User: The target is a bacterial DUF7793 domain-containing protein, possibly just one domain of it: MDEENVIKTPGGNKVWCKDGIIHYLISAPVDESEAVQLRDEGWKFVDAGEAHLVSIDIQQSTQFSSAARRIWVEFFKHPKIFRAAIFGGNVFVRTLASFVIAASSRRNMKFFATEKEALKWLHVSVDQNIST

The starting design is a 71-residue minibinder: MEIKDMTYKQLMKEYQKAVDRKGKILDEIRALKAEKKPDEAEIARLEKKAADIEQYEFDLEDQMVYQLKQQ

Modelled complex:
């Protein structure tokens, strides 16, 4: 039985929700309209209370427009997104992602070399962040 | 100096200053929103200022990306 629904955007990128994490696989160019679709699908999961953590795979990413960067910044302003981990990418793509991180003005966004490191960091306090 | 005339090093320096300046404004907004009687007019003024800085950040980013592509 398939336990997650993978949403394929028109541009060929993927988004899905699993175990409280919104996963993005960015393997195709992200222009403005594609960024809007990715944002809206991710926000649906957050608004439904299904996820508050974000994992973004940019290993295959080669470009995203300045308009797309602005939409990603808008995405991360959602108050119910608690942490985001970004992993992979060449030096140029990582530079673009670092601008998104800086412009989001959030301390809870980090780069990792690998998916394993990213998911480990996202899971560190997923179930235990609330002090009683 | 206009953004198009800046070197990459000057752009990055301006960018970091803008990010830091916006961060301070966002902290001030947070403090105001936590008050029992939030000053809504001051919050709106500061939100506009933060939005203007954010646009400046994007303008600096666009020039930095342009210069990186020229290498």
């Amino acid at each position: 039985m398939d336990e997650e629904n993978v949403i394929k955007t028109p541009g060929g990128n993927k988004v899905w929700c699993k175990d409280g994490i919104i996963h993005y696989l960015i393997s195709a160019p992200v222009d403005e309209s594609e960024a809007v679709q990715l944002r809206d699908e991710g926000w649906k999961f957050v608004d439904a209370g299904e996820a508050h953590l974000v994992s973004i795979d940019i290993q295959q990413s080669t470009q995203f427009s300045s308009a797309a960067r602005r939409i990603w910044v808008e995405f991360f302003k959602h108050p119910k997104i608690f942490r985001a981990a970004i992993f992979g990418g060449n030096v140029f793509v990582r530079t673009l992602a670092s601008f998104v991180i800086a412009a989001s003005s959030r301390r809870n966004m980090k780069f990792f070399a690998t998916e394993k490191e990213a998911l480990k960091w996202l899971h560190v306090s997923v179930d235990q962040n609330i002090s009683t | 100096m206009e953004i198009k005339d800046m070197t990459y090093k000057q752009l990055m320096k301006e960018y970091q200053k803008a990010v830091d300046r916006k961060g301070k404004i966002l902290d001030e907004i947070r403090a105001l929103k936590a008050e029992k009687k939030p000053d809504e007019a001051e919050i709106a003024r500061l939100e506009k200022k933060a939005a203007d800085i954010e646009q400046y950040e994007f303008d600096l980013e666009d020039q930095m990306v342009y210069q990186l592509k020229q290498q």

What is the site like?

Expert: It is mostly helical. The target offers hydrophobic Val73, Phe92, Phe99 and Ala102, basic Arg69, Arg70 and Lys77, and a loop bearing Ser105 and Arg107. Two binder helices face it. Every structure and binding outcome here is computed, with nothing measured.

User: Call the best design so far the parent. What is your verdict on binder Gly23 to Met?

Expert: Neutral; predicted binding is about flat. In helix 1, glycine makes no steady contact. Methionine rests against target Ser105 and Arg107, and binder Asp27 gains a salt bridge to that arginine, but without evident benefit. The parent stays.

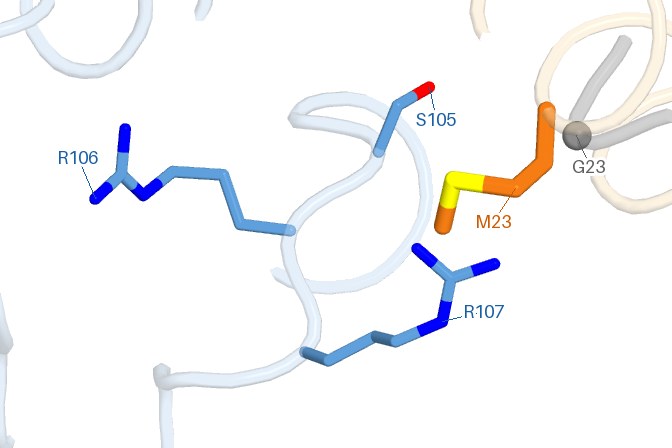
Gly23 to Met beside target Ser105, Arg106 and Arg107, with the old residue gray, the new orange and the target's blue. Each close-up shows one of several predicted models, with close polar atoms joined by dashes; some don't hold up in repeat predictions, and the text doesn't count them.

User: Does the mutant with Tyr15 to Val and Val19 to Met lose affinity?

Expert: Yes, the predicted loss is large, and no reliable pose emerges. Both original helix 1 residues touch target Ala102, and the tyrosine also lies against target Phe99 and hydrogen-bonds to its backbone. Valine cannot supply that bond, though either substitution could be responsible.

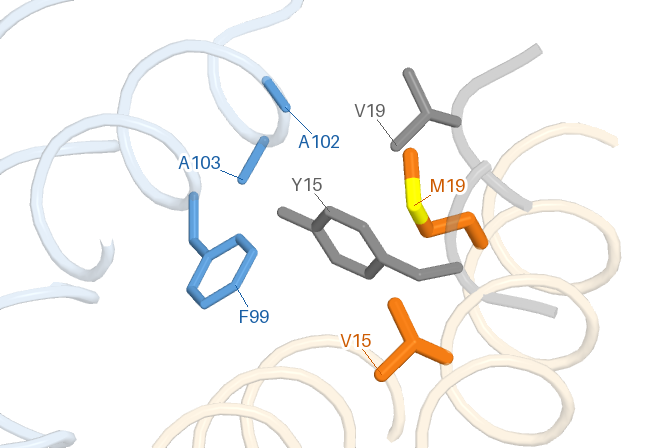
Tyr15 to Val and Val19 to Met, with target Phe99, Ala102 and Ala103.

User: If built, would Tyr8 to Phe beat the parent?

Expert: Probably not; it is predicted to fall far short, with no convincing placement. This helix 1 tyrosine only grazes target Thr95 and Phe99, so the contacts don't explain why removing its hydroxyl costs so much.

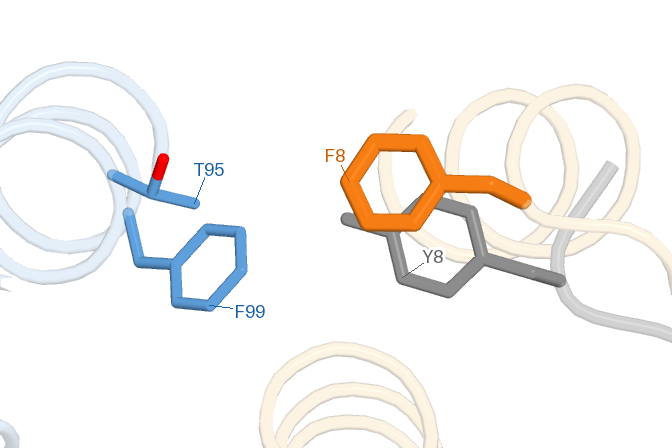
Tyr8 to Phe, with target Thr95 and Phe99.

User: How would you classify binding after Gly23 to Met plus Leu68 to Met?

Expert: Increased, by prediction. Met23 again meets the target loop. In helix 2, Leu68 only brushes target Phe92 and Thr95, whereas the longer, flexible methionine settles against both. Since Met23 alone is neutral, Met68 probably drives the gain, perhaps with its help. This mutant becomes the parent.

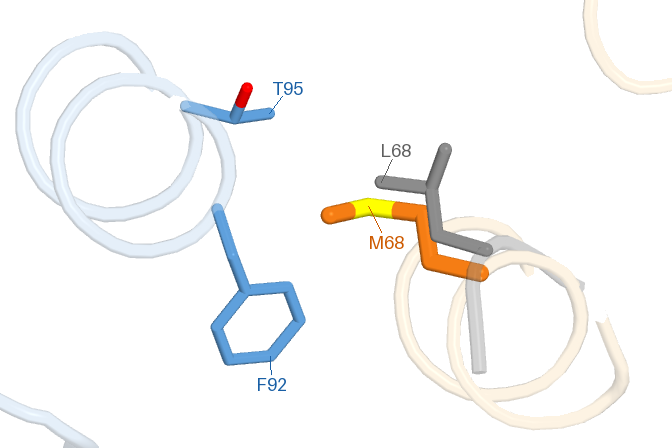
Leu68 to Met, with target Phe92 and Thr95.

User: Rate Glu54 to Ile for affinity.

Expert: Strongly negative in the prediction, which finds no dependable pose. Glu54 in helix 2 forms a salt bridge with target Lys77. Isoleucine cannot, presumably leaving that charge without a partner.

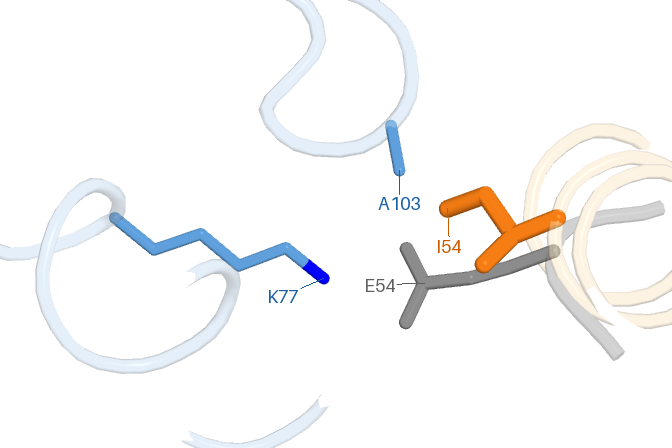
Glu54 to Ile, with target Lys77 and Ala103.

User: What is the verdict on Asp27 to Trp with Met68 to Val?

Expert: Unfavourable; modelled binding drops sharply. The binder sits differently: position 27 trades its salt bridge with target Arg107 for contact with target Trp43, His78 and Pro79, while the short valine loses target Phe92 and Thr95. Either substitution could cause the shift.

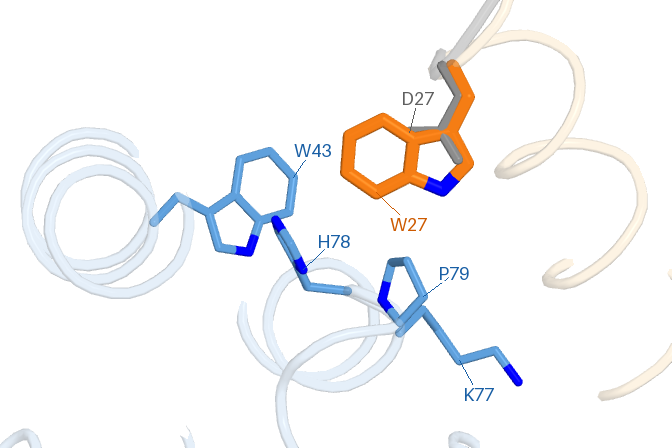
Asp27 to Trp near target Trp43, Lys77, His78 and Pro79, with the old binder laid onto the new pose.

User: Does Phe58 to Trp lose affinity?

Expert: Yes, a large loss is predicted, and the pose becomes uncertain. Phe58 in helix 2 lies against target Arg70 and Val73, where the bulkier indole may not fit.

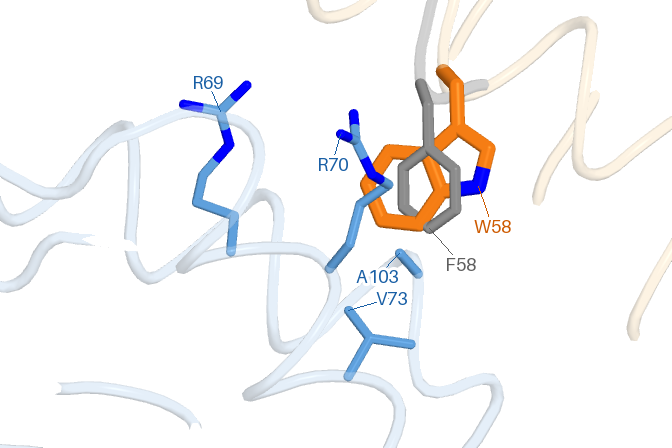
Phe58 to Trp, with target Arg69, Arg70, Val73 and Ala103.

User: Would a Leu26 to Asn mutant outdo the parent?

Expert: Most likely, yes; predicted binding improves. Leu26 in helix 1 hardly reaches target Ser105, while asparagine hydrogen-bonds to it. An amide seems better suited to this polar loop, and Asn26 joins the parent.

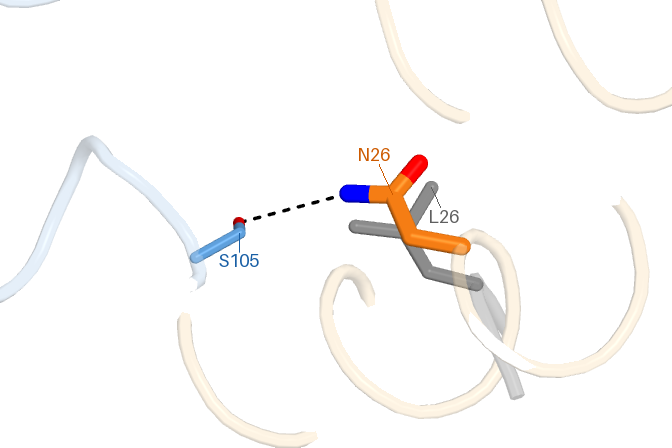
Leu26 to Asn, with target Ser105.

User: Classify the effect of Gln55 to Glu.

Expert: Predicted binding is essentially unchanged. Gln55 in helix 2 has no steady partner. Glutamate forms a salt bridge with target Arg70, but binder Asp62 loses its own, so the effects may cancel. The parent keeps glutamine.

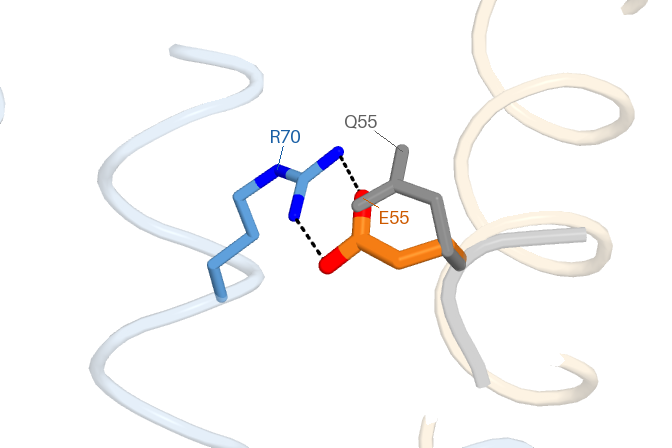
Gln55 to Glu, with target Arg70.

User: How do you rate Asp62 to Glu with Met68 to Gly?

Expert: Very negative for expected affinity, with no trustworthy pose. Asp62 in helix 2 hydrogen-bonds to target Ser66 and pairs with target Arg69 and Arg70. Lengthening it may upset that network, while glycine removes the side chain covering target Phe92 and Thr95 and may loosen the helix. This mutant cannot separate those effects.

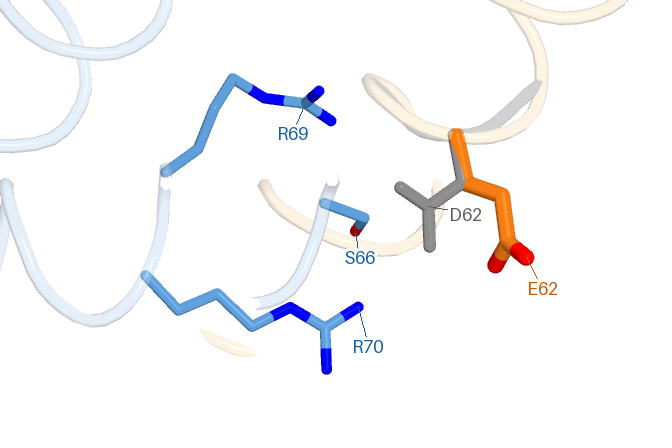
Asp62 to Glu near target Ser66, Arg69 and Arg70, with the mutant laid onto the parent's pose.

User: Your verdict on Met12 to Arg?

Expert: Neutral; computed binding is about level. Either side chain in this helix 1 position only skims target Phe99, which may explain the tolerance. Met12 stays.

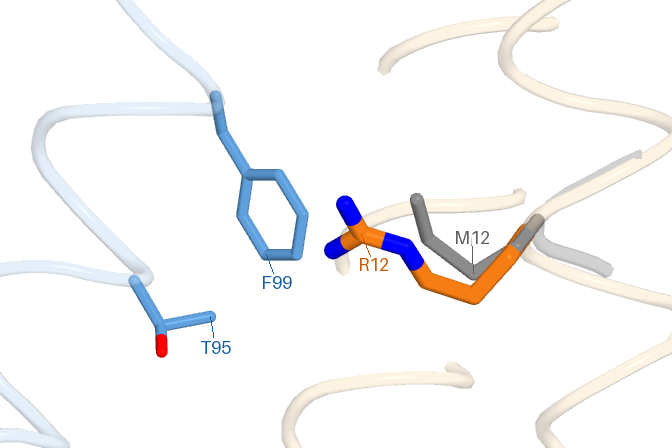
Met12 to Arg, with target Thr95 and Phe99.

User: Does Glu61 to Met cost affinity?

Expert: No, predicted affinity is roughly preserved. Glu61 in helix 2 forms a salt bridge with target Arg69 and touches target Phe99; methionine packs against both. Binder Lys69 gains contact with target Phe92, while binder Asn26 loses its hydrogen bond. Added packing may offset the polar losses, and the parent stands.

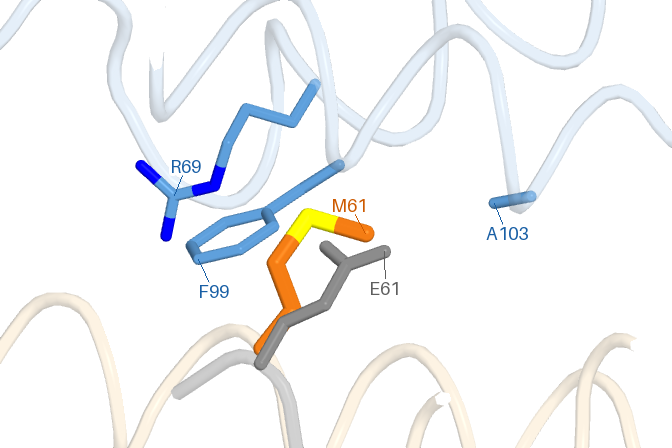
Glu61 to Met, with target Arg69, Phe99 and Ala103.

User: Would Glu40 to Leu with Gln55 to Glu beat the parent?

Expert: Probably not; they are predicted to be about even. Position 40 in helix 2 has no steady target contact either way, and Glu55 again takes target Arg70 from binder Asp62. Neither substitution is kept.

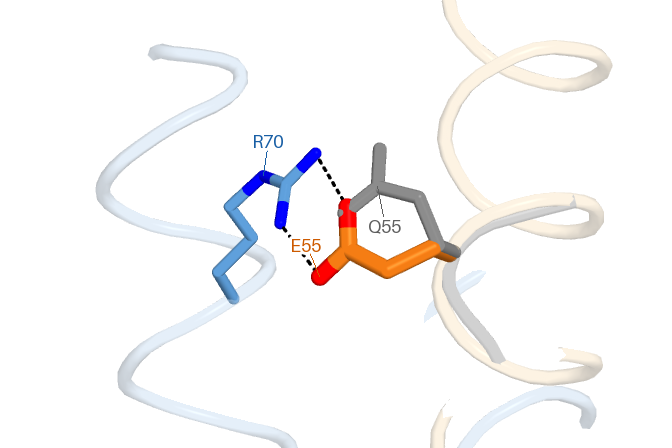
Gln55 to Glu in the double mutant, with target Arg70.

User: How would you classify Asn26 to Thr?

Expert: Modelled binding is about unchanged. Threonine loses the hydrogen bond and scarcely meets target Ser105, so that bond alone may not explain asparagine's advantage over leucine. Being small and polar could matter more. Asn26 remains.

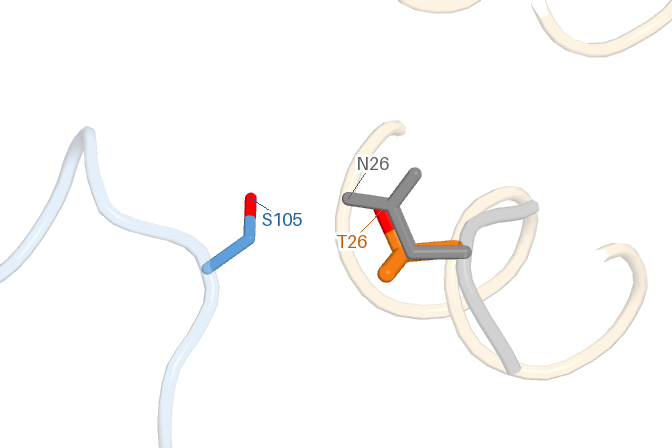
Asn26 to Thr, with target Ser105.

User: Rate Asp62 to Glu on its own.

Expert: Negative, with a large predicted drop. Glutamate keeps the hydrogen bond to target Ser66 but loses the salt bridges to target Arg69 and Arg70. The charge is identical, so the extra methylene probably misplaces the carboxylate.

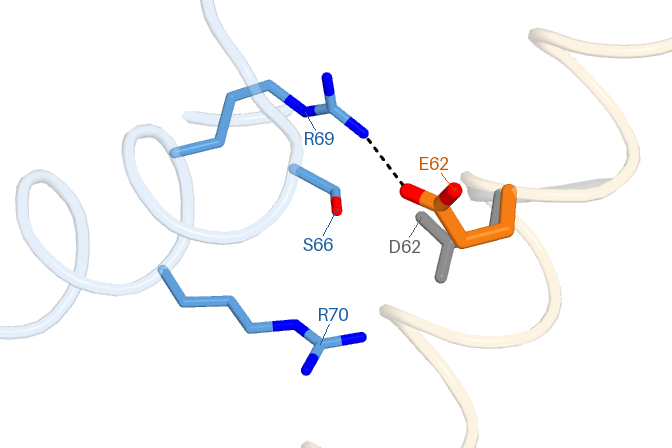
Asp62 to Glu, with target Ser66, Arg69 and Arg70.

User: What verdict goes to Val19 to Leu with Lys69 to Met?

Expert: Unfavourable; predicted binding falls steeply. Leucine still touches target Ala102, and methionine in helix 2 engages target Phe92 more fully than lysine. However, binder Met23 and Asn26 lose their hold on the target loop. The larger leucine might push helix 1 away, but neither substitution is tested alone.

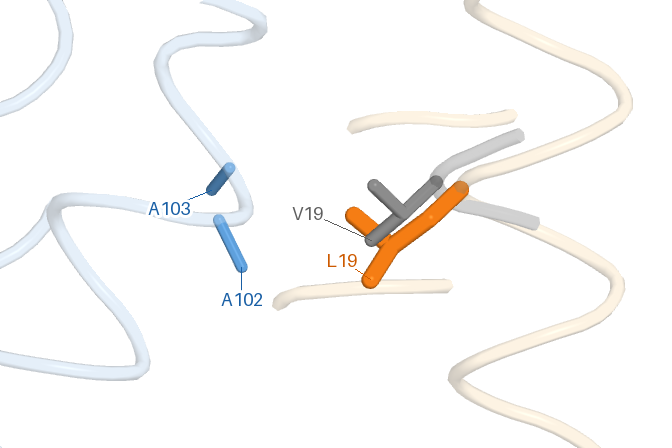
Val19 to Leu, with target Ala102 and Ala103.

User: Is affinity lost on combining Leu11 to Ala, Lys37 to Asn, Gln55 to Glu and Glu61 to Gln?

Expert: No, predicted affinity rises. Positions 11, in helix 1, and 37, in a loop, have no steady target contact before or after. Glu55 again replaces binder Asp62 at target Arg70. Gln61 swaps the salt bridge with target Arg69 for a hydrogen bond, stays against target Phe99 and adds a hydrogen bond to its backbone. An amide can donate hydrogen bonds where a carboxylate cannot, a plausible advantage, but no single substitution can be credited. All four carry forward.

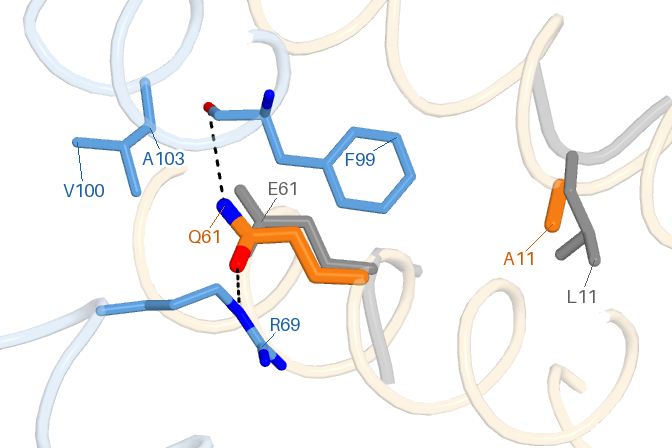
Glu61 to Gln and Leu11 to Ala, with target Arg69, Phe99, Val100 and Ala103.

User: Which design is best overall?

Expert: That mutant, with this sequence: MEIKDMTYKQAMKEYQKAVDRKMKINDEIRALKAEKNPDEAEIARLEKKAADIEEYEFDLQDQMVYQMKQQ

Its new residues are Ala11, Met23, Asn26, Asn37, Glu55, Gln61 and Met68. It is predicted to bind far better than the starting design, with a confidently modelled interface.

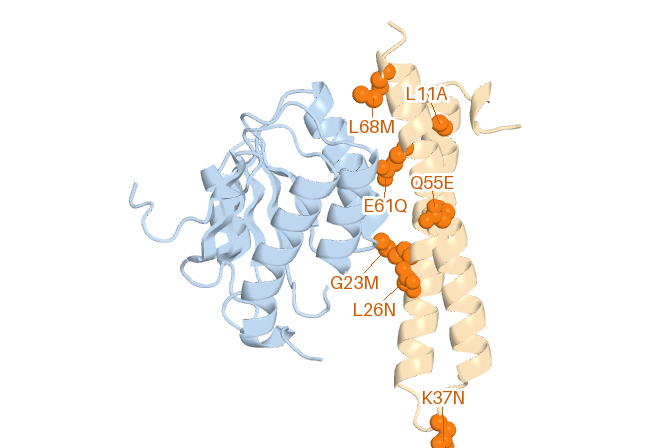
The final complex, target pale blue and binder pale orange, with side chains that differ from the start as orange spheres.

User: What does this target want from a binder?

Expert: The predictions favour hydrophobic packing bordered by well-placed polar groups. Binder Tyr15, Val19 and Met64 cover the target's Phe99 and Ala102 patch, Phe58 meets target Arg70 and Val73, and Met68 reaches target Phe92 and Thr95. Acidic Glu54 and Asp62 pair with target Lys77 and Arg69, while either Glu55 or Asp62 can serve target Arg70. Glutamine fits at binder position 61, which also tolerates glutamate or methionine. Met23, Asp27 and a small polar residue at 26 face the target loop.

The predictions argue against removing the binder's charge at 54, enlarging Phe58, lengthening Asp62 or dropping Tyr8's hydroxyl. Shrinking Tyr15 or Met68, enlarging Val19 and placing tryptophan at 27 also look risky, though that evidence comes only from combined substitutions.